# Fitting a minibinder to a Polarella glacialis poly [ADP-ribose] polymerase

The chemical problem at this site was to cover aromatic and aliphatic side chains while also satisfying the hydroxyls, amides and positive charges scattered among them. The surface belonged to a poly [ADP-ribose] polymerase from Polarella glacialis, possibly a single domain of it, and the binder was an 80-residue miniprotein. All structures and effects on binding described here were computed from a model's assessment of the interface, and none was measured.

Target sequence: MQADMSKASLFDYAAITAQADLWARKVLPSGLQFYANPGLGDPTCPAAKKYEAGVGALGCADTSQAEFAWHGTGTLAGVQSICWDNLNPALRRGQSYGAGEYFSVAATNSFSFAKGTGYLIVCLLLTGPHKSTHATIRVVNNPQTGTAMYCLPVGVVDYIGSGDPQLNGSGRLLL

Starting binder: RRRRIRILLGWPDDDISDEELERYEELTAEALQSLSRRQLRRLADFIASIGDEIDDGPVFLDIEFDEDDDDRELRFRRRR

Predicted complex (target, then binder):
């Protein structure tokens, strides 16, 4: 409900997180648990720092220049790593729709790539010439240097009841 | 009561129109909303078991389940 009401600053992580939670609940079945990325409250979080560099590089003003999308990855460690460090352009596979990191605004495509982890990552994608659209698929061509990212991992949805993904960072084994 | 839902796994190829993709996205959302958490865990385990096949191209999966009794065994049937 609140996610549809107003523009927010691209650095208002509390508002962005609340909007992501509401957006995810519209797309997935009710009763699923949303876990906010605690890295967004940590000023040392590389995922947020890279995103902030991306906002600056693109000159985006507010969330009207962004959209939510899903990303699936095959391991819990990968989910935890992405939330802390952001996506990694060096780990690209496929690329059928061009160079970039791949997302979907529908859970269907990302669900396939979660491959039994039971988690999907909610990301905020900055709009611009770096992002292309192919039906529900979004391709975000992040700089290969990895120092700026045009995407932000905002939170994680547990769609099978696996429990808290423990997004505390530091690469600890969780669960 | 007994239902069968066909879903698409993996990235679509050139033979799948945007209209067909939207239809499969609706069917996948319906499956996610219709299955119990236990059934979803079984589906996730199955998807993990065929991950290499999914990476090679789209996989059509028929999910058969009982809406009224989540203790009933899920059945999965792959189609290419």
């Amino acid at each position: 409900m609140q996610a549809d009401m107003s523009k927010a600053s691209l650095f208002d992580y509390a508002a962005i997180t609340a909007q992501a939670d509401l957006w995810a609940r519209k797309v997935l079945p009710s009763g699923l648990q949303f876990y906010a990325n605690p890295g967004l409250g940590d000023p040392t979080c590389p995922a947020a720092k890279k995103y902030e560099a991306g906002v600056g590089a693109l000159g985006c003003a507010d969330t009207s220049q962004a959209e939510f999308a899903w990303h699936g990855t095959g391991t819990l460690a990968g989910v935890q790593s992405i939330c802390w460090d952001n996506l990694n352009p060096a780990l690209r596979r496929g690329q059928s729709y061009g160079a970039g990191e791949y997302f979907s605004v529908a859970a269907t495509n990302s669900f396939s790539f979660a491959k039994g982890t039971g988690y999907l990552i909610v990301c905020l994608l900055l709009t611009g010439p770096h992002k292309s659209t192919h039906a529900t698929i979004r391709v975000v061509n992040n700089p290969q240097t990895g120092t700026a990212m045009y995407c932000l991992p905002v939170g994680v949805v547990d769609y099978i009841g696996s429990g808290d993904p423990q997004l505390n960072g530091s690469g600890r084994l969780l669960l | 009561r007994r239902r069968r839902i066909r879903i698409l796994l993996g990235w679509p190829d050139d033979d799948i129109s945007d209209e067909e993709l939207e239809r499969y996205e609706e069917l996948t959302a319906e499956a996610l909303q219709s299955l119990s958490r236990r059934q979803l865990r079984r589906l996730a385990d199955f998807i993990a078991s065929i991950g290499d096949e999914i990476d090679d191209g789209p996989v059509f999966l028929d999910i058969e389940f009982d809406e009224d009794d989540d203790d009933r065994e899920l059945r999965f049937r792959r189609r290419r």

The binder met the target with its first strand, the following loop and two helices. Each candidate was made from the working design, the best one up to that point, and compared with it. Replacements always refer to binder residues.

## 1. Position 33

The candidate changed Gln33 to Leu in the first helix, where the glutamine had rested against target Pro29. The replacement was predicted to be tolerated, with no clear gain, and the starting binder remained the working design. The leucine found no lasting partner, and binder Leu40 lost touch with target Ile160. The glutamine's contact therefore seemed dispensable.

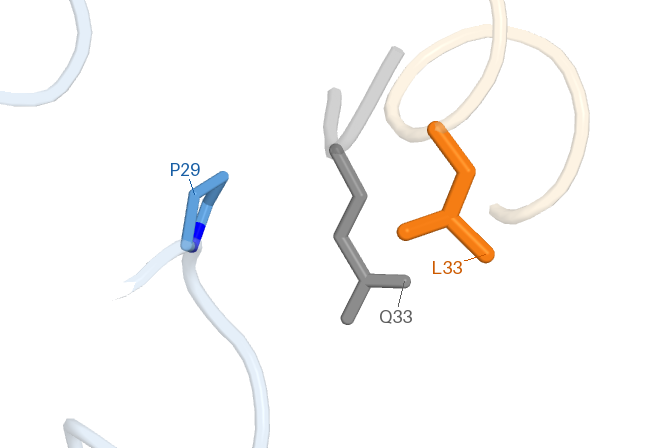
Gln33 to Leu beside target Pro29, with the old side chain in gray, the new one in orange and target residues in blue. Dashes in these pictures mark polar contacts in a single prediction; a bond that most other predictions lack is treated as absent in the text.

## 2. Positions 18, 25, 43 and 51

This candidate combined Asp18 to Ala, Glu25 to Tyr, Leu43 to Phe and Gly51 to Leu. Glu25 had lain against target Ala106, Thr108 and Thr136, hydrogen bonding to the last. Leu43 had met target Phe111, while Asp18 and Gly51 had only grazed Ala135 and Lys115, respectively.

Predicted binding was reduced, and the set was dropped. The model could not place the binder reliably. Exchanging a hydrogen-bonded carboxylate for a bulky ring was a plausible cause, though it was not tested alone.

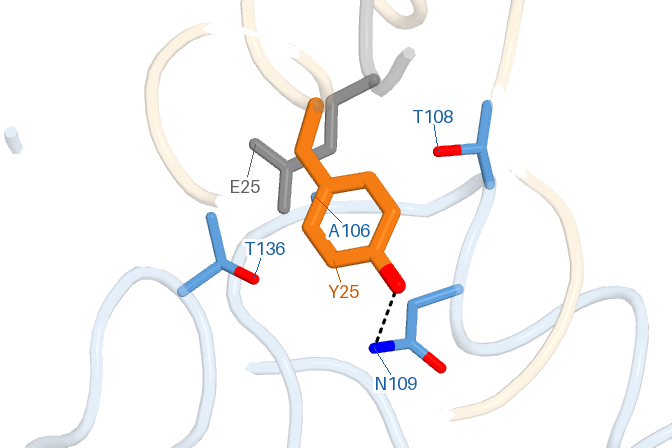
Glu25 to Tyr, with target Ala106, Thr108, Asn109 and Thr136.

## 3. Positions 9, 12, 40 and 44

The replacements were Leu9 to Gln, Pro12 to Trp, Leu40 to Met and Ala44 to Ile. On the target, Leu9 had contacted Phe111 and Ser112, Pro12 had met Ile137, and Leu40 had met Ile160. Ala44 had sat at the fringe of Lys115, Gly116 and Ile160.

The candidate was expected to be a weaker binder and was set aside. Its placement was uncertain, so crowding by the larger side chains could not be separated from the loss of a nonpolar contact on the strand.

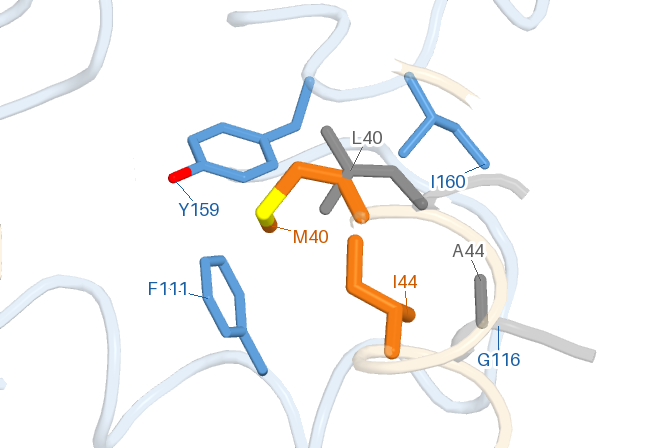
Ala44 to Ile and Leu40 to Met, with target Phe111, Gly116, Tyr159 and Ile160.

## 4. Positions 14, 29, 32 and 48

Here the replacements were Asp14 to Pro, Ala29 to Phe, Leu32 to Tyr and Ala48 to Glu. Asp14 and Ala29 had lacked consistent partners. Leu32 had leaned on target Pro29 and Phe111, and Ala48 had brushed target Lys115 and Gly116.

Predicted binding was greatly improved, and the candidate became the working design with all four replacements. Pro14 now lay against target Tyr97, Phe29 covered target Val27 and Leu28, and Tyr32 met target Phe111 and Tyr159. Glu48 lay along target Lys115 and hydrogen bonded to the backbone of Gly116, as did binder Arg41. Binder Leu43 and Ile47 lost their contacts with Phe111.

The new rings probably buried more nonpolar surface, and an acid suited the neighborhood of a lysine, but this comparison could not divide the credit.

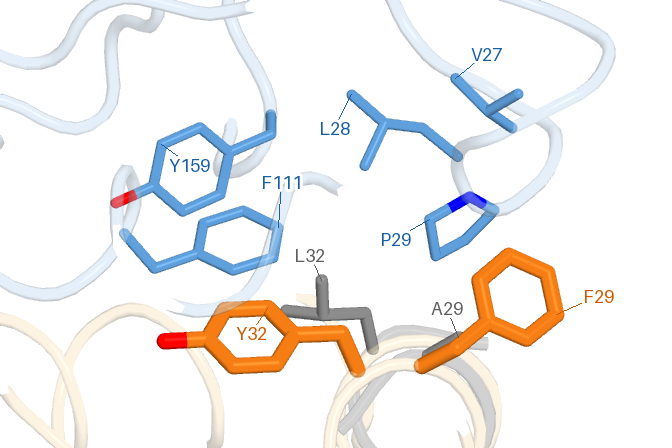
Leu32 to Tyr and Ala29 to Phe, with target Val27, Leu28, Pro29, Phe111 and Tyr159.

## 5. Position 29

Changing Phe29 to Ala took away the ring that had covered target Val27 and Leu28. The reversal was predicted to be damaging, so the phenylalanine stayed. Alanine made only a glancing contact with target Thr108. This isolated a contribution from Phe29, most likely its reach to a hydrophobic patch too distant for a methyl group.

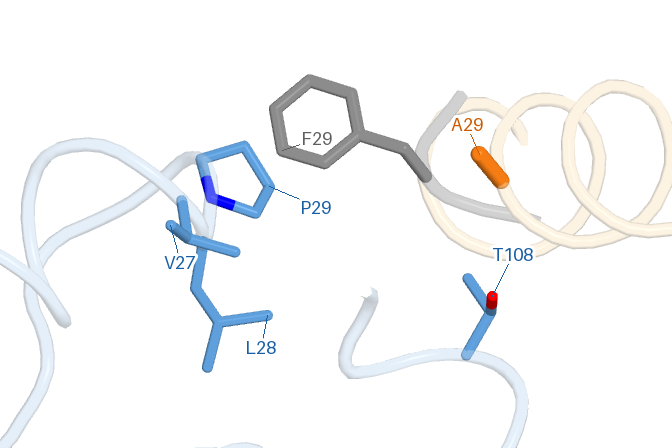
Phe29 to Ala, with target Val27, Leu28, Pro29 and Thr108.

## 6. Position 25

Glu25 to Arg reversed the charge of the residue that sat against target Ala106, Thr108 and Thr136 and hydrogen bonded to Thr136. Predicted binding was sharply reduced, and the glutamate was kept. No dependable arrangement of the complex emerged. The longer arginine, a hydrogen-bond donor, probably could not substitute for an acceptor at the threonine.

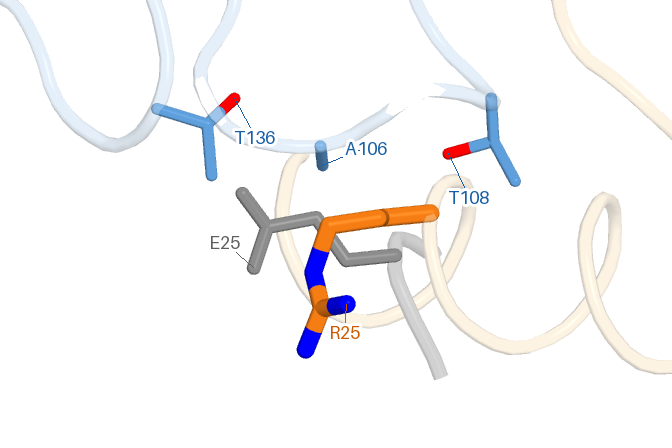
Glu25 to Arg, with target Ala106, Thr108 and Thr136.

## 7. Positions 11, 14, 24 and 51

This candidate carried Trp11 to Leu, Pro14 to Val, Tyr24 to His and Gly51 to Glu. Trp11 had nestled among target Tyr102, Asn109, Phe113 and Ile137, and Pro14 had met target Tyr97. Tyr24 had no regular partner, and Gly51 had skimmed target Lys115.

It was expected to be a much weaker binder and was discarded. Leu11 touched target Tyr97, Tyr102, Phe113 and Ile137 but missed Asn109. Val14 left Tyr97 and just reached Ala135, His24 stayed unengaged, and Glu51 met Lys115. Elsewhere, the hydrogen bonds from Glu25 to target Thr136 and from Glu48 to target Gly116 disappeared, as did the contact of Ile47 with target Ser112. A less well filled pocket and a looser loop may have shifted the whole binder.

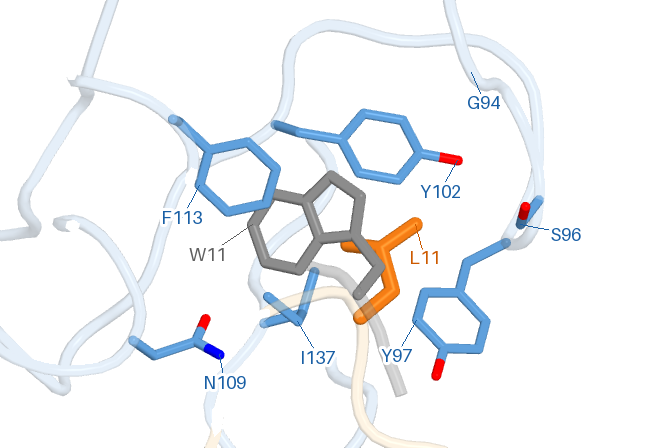
Trp11 to Leu, with target Tyr97, Tyr102, Asn109, Phe113 and Ile137 among the surrounding residues.

## 8. Position 47

The single replacement was Ile47 to His, at a second-helix position that had pressed against target Ser112 and Lys115. It was predicted to be severely damaging and was not kept. The binder's position became uncertain. A flat, polar imidazole may have fitted poorly where a branched hydrocarbon had lain.

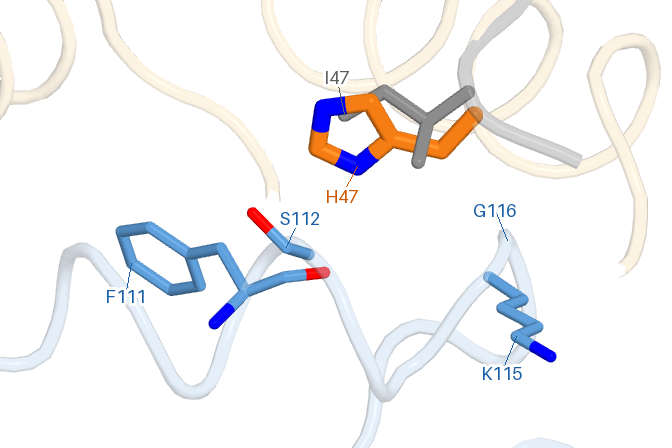
Ile47 to His, with target Phe111, Ser112, Lys115 and Gly116.

## 9. Positions 25, 40, 48 and 51

Glu25 to Met was combined with Leu40 to Phe, Glu48 to Gly and Gly51 to Phe. The glutamates had hydrogen bonded to target Thr136 and the Gly116 backbone, respectively. Leu40 had touched target Ile160, and Gly51 had been at the edge of Lys115.

Predicted binding was heavily reduced, leaving the working design as it was. The model settled on no trustworthy complex. Both carboxylates had gone and bulky rings had arrived, and either change could have been responsible.

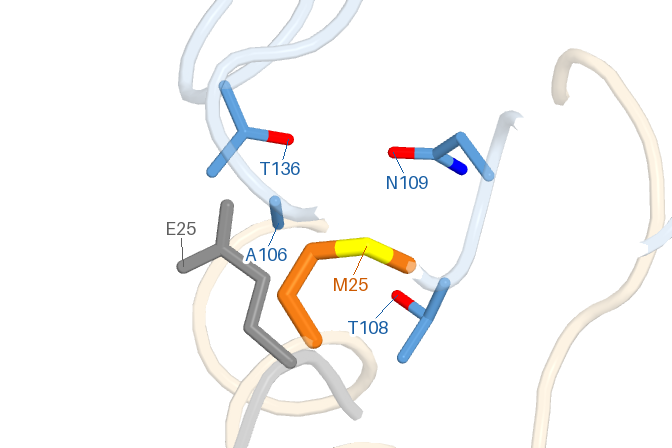
Glu25 to Met, with target Ala106, Thr108, Asn109 and Thr136.

## 10. Positions 16, 18, 47 and 48

The candidate introduced Ile16 to Thr, Asp18 to Glu, Ile47 to Val and Glu48 to Lys. Ile16 and Asp18 had lightly touched target Tyr97 and Ala135, respectively. Ile47 had met target Ser112 and Lys115, and Glu48 had lain along Lys115 while bonding to the Gly116 backbone.

A far weaker binder was expected, and none of these replacements went forward. Thr16 had no stable contact, Glu18 met target Ala135, and Val47 kept the isoleucine's partners. Lys48 stayed beside Lys115 without the backbone bond. Also lost were the hydrogen bonds of Glu25 to target Thr136 and Arg41 to Gly116, and the contact of Leu40 with Ile160. Repulsion between the lysines was a reasonable but unproven explanation.

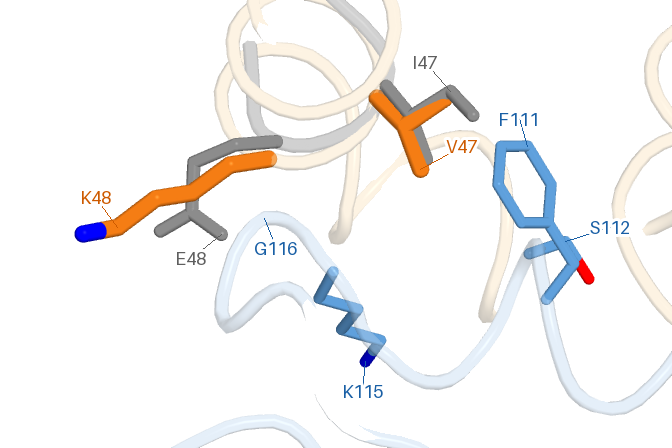
Ile47 to Val and Glu48 to Lys, with target Phe111, Ser112, Lys115 and Gly116.

## 11. Position 41

Arg41 to Leu replaced a side chain that had hydrogen bonded to the backbone of target Gly116 and rested on Ile160. The change was predicted to be strongly damaging, and arginine was retained. Leucine still touched Ile160, and binder Asp18 moved against target Ala135, but neither position 41 nor Glu48 now bonded to Gly116. Nonpolar contact alone apparently could not secure this part of the helix.

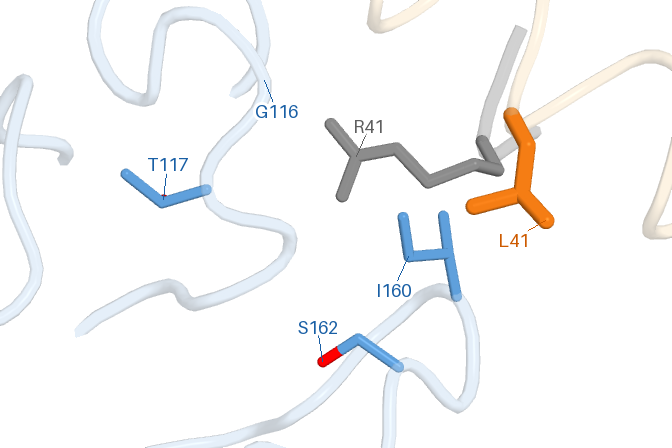
Arg41 to Leu, with target Gly116, Thr117, Ile160 and Ser162.

## 12. Positions 9, 32, 37 and 40

This set comprised Leu9 to Ala, Tyr32 to His, Arg37 to Lys and Leu40 to Phe. On the target, Leu9 had met Ser112, Tyr32 had met Phe111 and Tyr159, and Leu40 had met Ile160. Arg37 had hydrogen bonded to the backbone of target Gly31.

Predicted binding was much reduced, and the set was rejected. With no reliable bound structure, the cause remained open, although the smaller, more polar histidine would probably have covered the target's aromatic pair less well.

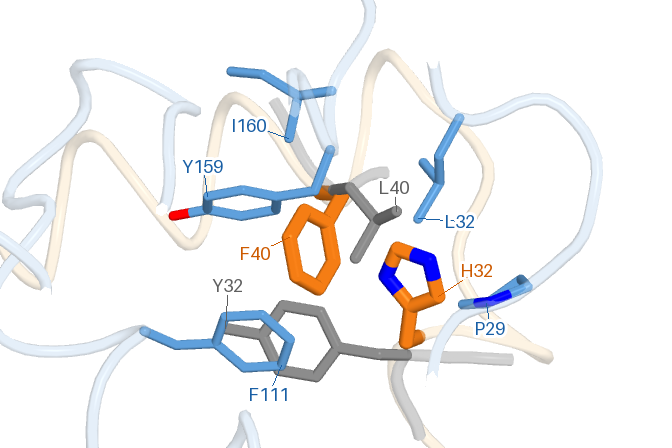
Tyr32 to His and Leu40 to Phe, with target Pro29, Leu32, Phe111, Tyr159 and Ile160.

## 13. Positions 8, 21, 40 and 54

The replacements were Leu8 to Arg, Leu21 to Gly, Leu40 to Val and Ile54 to Leu. Leu21 and Leu40 had rested on target Ala135 and Ile160, respectively. Leu8 had only brushed target Asn109, and Ile54 had done the same with Ser112 and Phe113.

Together they were predicted to be very damaging and were abandoned. The binder could not be positioned with confidence. Glycine may have destabilized the first helix as well as removing a contact, but its effect was not isolated.

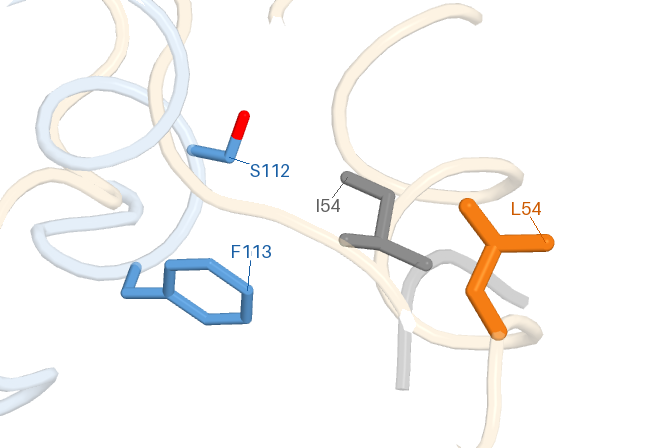
Ile54 to Leu, with the variant laid onto the earlier design's pose beside target Ser112 and Phe113.

## 14. Position 12

Pro12 to Phe altered a loop residue that had touched target Tyr97 and Ile137 and hydrogen bonded to Tyr97 through its backbone. The candidate was expected to bind far more weakly, so proline stayed. Phenylalanine only skimmed target Tyr97 and Asn109, and both Arg41 and Glu48 lost their bonds to target Gly116. Proline's compact, constrained ring probably held the loop in a shape that larger side chains did not support.

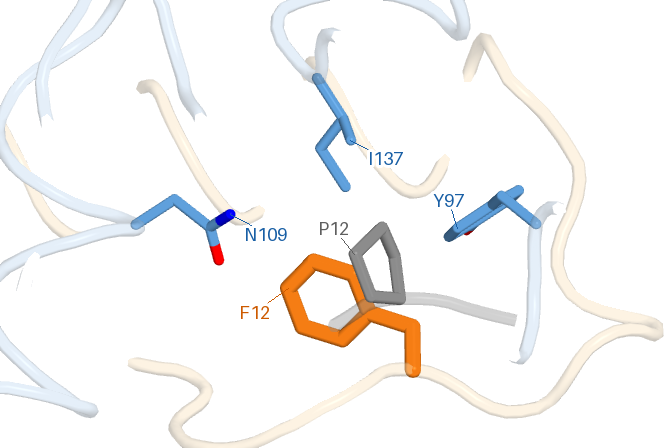
Pro12 to Phe, with target Tyr97, Asn109 and Ile137.

## 15. Position 41

Arg41 to Glu put an acid in place of the residue that had bonded to the target's Gly116 backbone and touched Ile160. Predicted binding was steeply reduced, and the replacement was dropped. No convincing bound arrangement was found. Like leucine, glutamate lacked a side-chain donor, which suggested that this position needed to donate a hydrogen bond, presumably to a backbone carbonyl.

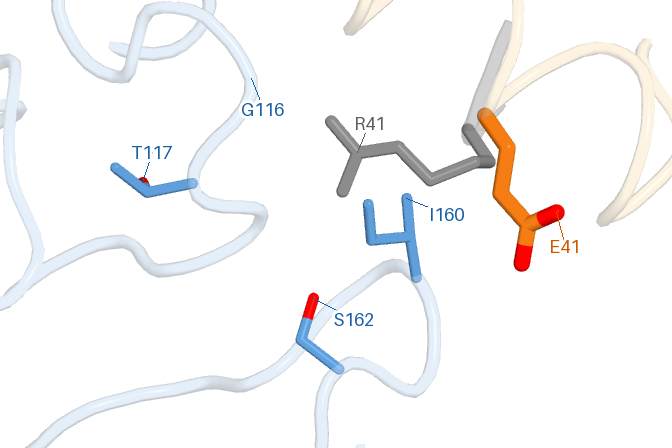
Arg41 to Glu, with target Gly116, Thr117, Ile160 and Ser162.

## 16. Position 31

Ala31 to Val enlarged a first-helix residue that had no persistent contact with the target. The replacement was predicted to be highly advantageous and entered the working design.

Valine had no lasting target partner either. However, binder Ile16 and Leu21 now lay against target His134, and Ile16 hydrogen bonded to it through the backbone, while Arg41 gave up its contact with target Ile160. Altered packing within the binder may have repositioned the loop and helix, but the contacts did not show how.

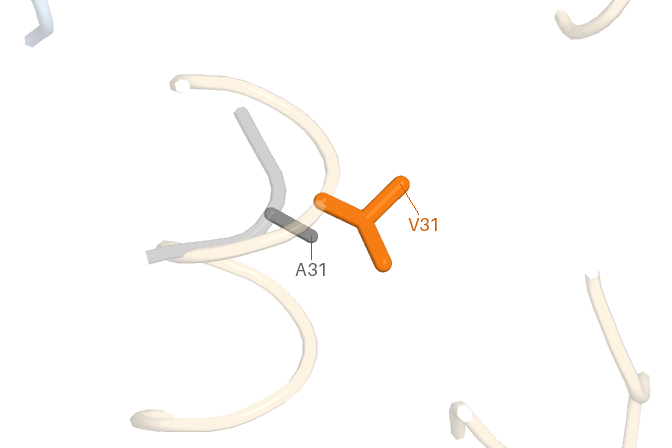
Ala31 to Val, with no target residue close enough to be drawn.

## 17. Positions 11, 12, 32 and 54

This candidate joined Trp11 to Arg, Pro12 to Arg, Tyr32 to Gln and Ile54 to Leu. Trp11 had been surrounded by target Tyr97, Tyr102, Asn109, Phe113 and Ile137, and the Pro12 backbone had bonded to Tyr97. Tyr32 had met target Phe111 and Tyr159, and Ile54 had met Ser112.

It was expected to be a much weaker binder and was not adopted. Its placement was unreliable. Putting charged and polar side chains against largely nonpolar surfaces was the likely cost, with no single replacement identifiable as the cause.

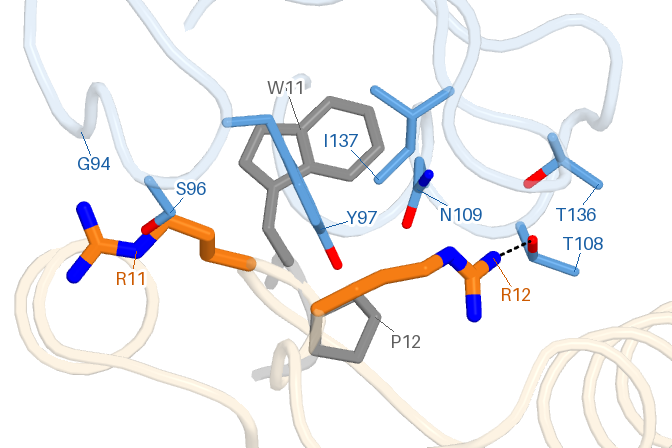
Trp11 to Arg and Pro12 to Arg, with target Tyr97, Asn109, Thr136 and Ile137 among the nearby residues.

## The final design and what the target favors

The best design overall was candidate 16, which carried Asp14 to Pro, Ala29 to Phe, Ala31 to Val, Leu32 to Tyr and Ala48 to Glu. Its interface was modelled with confidence, and its predicted binding was greatly improved over the start.

Final binder: RRRRIRILLGWPDPDISDEELERYEELTFEVYQSLSRRQLRRLADFIESIGDEIDDGPVFLDIEFDEDDDDRELRFRRRR

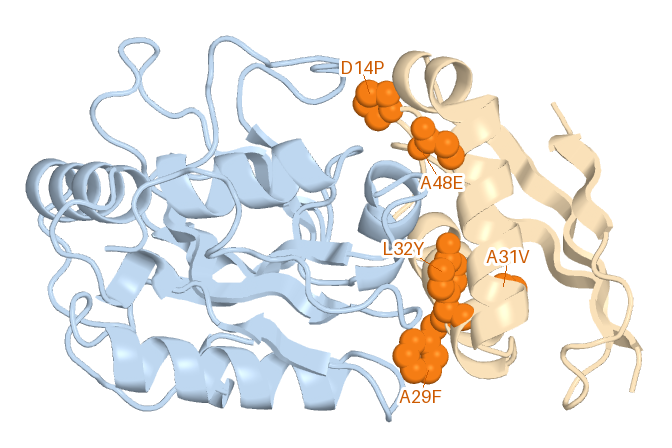
The whole final complex, with the target in pale blue, the binder in pale orange and the side chains that differ from the start as orange spheres.

The predictions favored rings against the target's nonpolar patches. Binder Phe29, finally lying over target Leu28, Pro29 and Thr108, and binder Pro12, beside target Tyr97, were each supported by a single replacement. Trp11 in the pocket around target Tyr102, Phe113 and Ile137, Pro14 against Tyr97, and Tyr32 against Phe111 and Tyr159 fitted the same pattern, but were varied only in groups. The model also preferred a branched aliphatic residue at binder position 47, and valine over alanine at 31, away from the interface.

Among polar groups, the predictions favored glutamate at binder position 25, bonded to target Asn109 and Thr136, and arginine as a donor from position 41 to the target's Gly116 backbone. Glu48 beside target Lys115 and Gly116 had less direct support. The salt bridges from binder Asp55 to target Arg93 and Lys115 were present in both the starting and final designs but were never tested.

The predictions argued against reversing the charge at binder position 25 or 41, removing the donor at 41, shrinking 29, enlarging 12 or placing histidine at 47. Added hydrophobicity was favored where it reached a nonpolar patch, and disfavored where it displaced a hydrogen bond.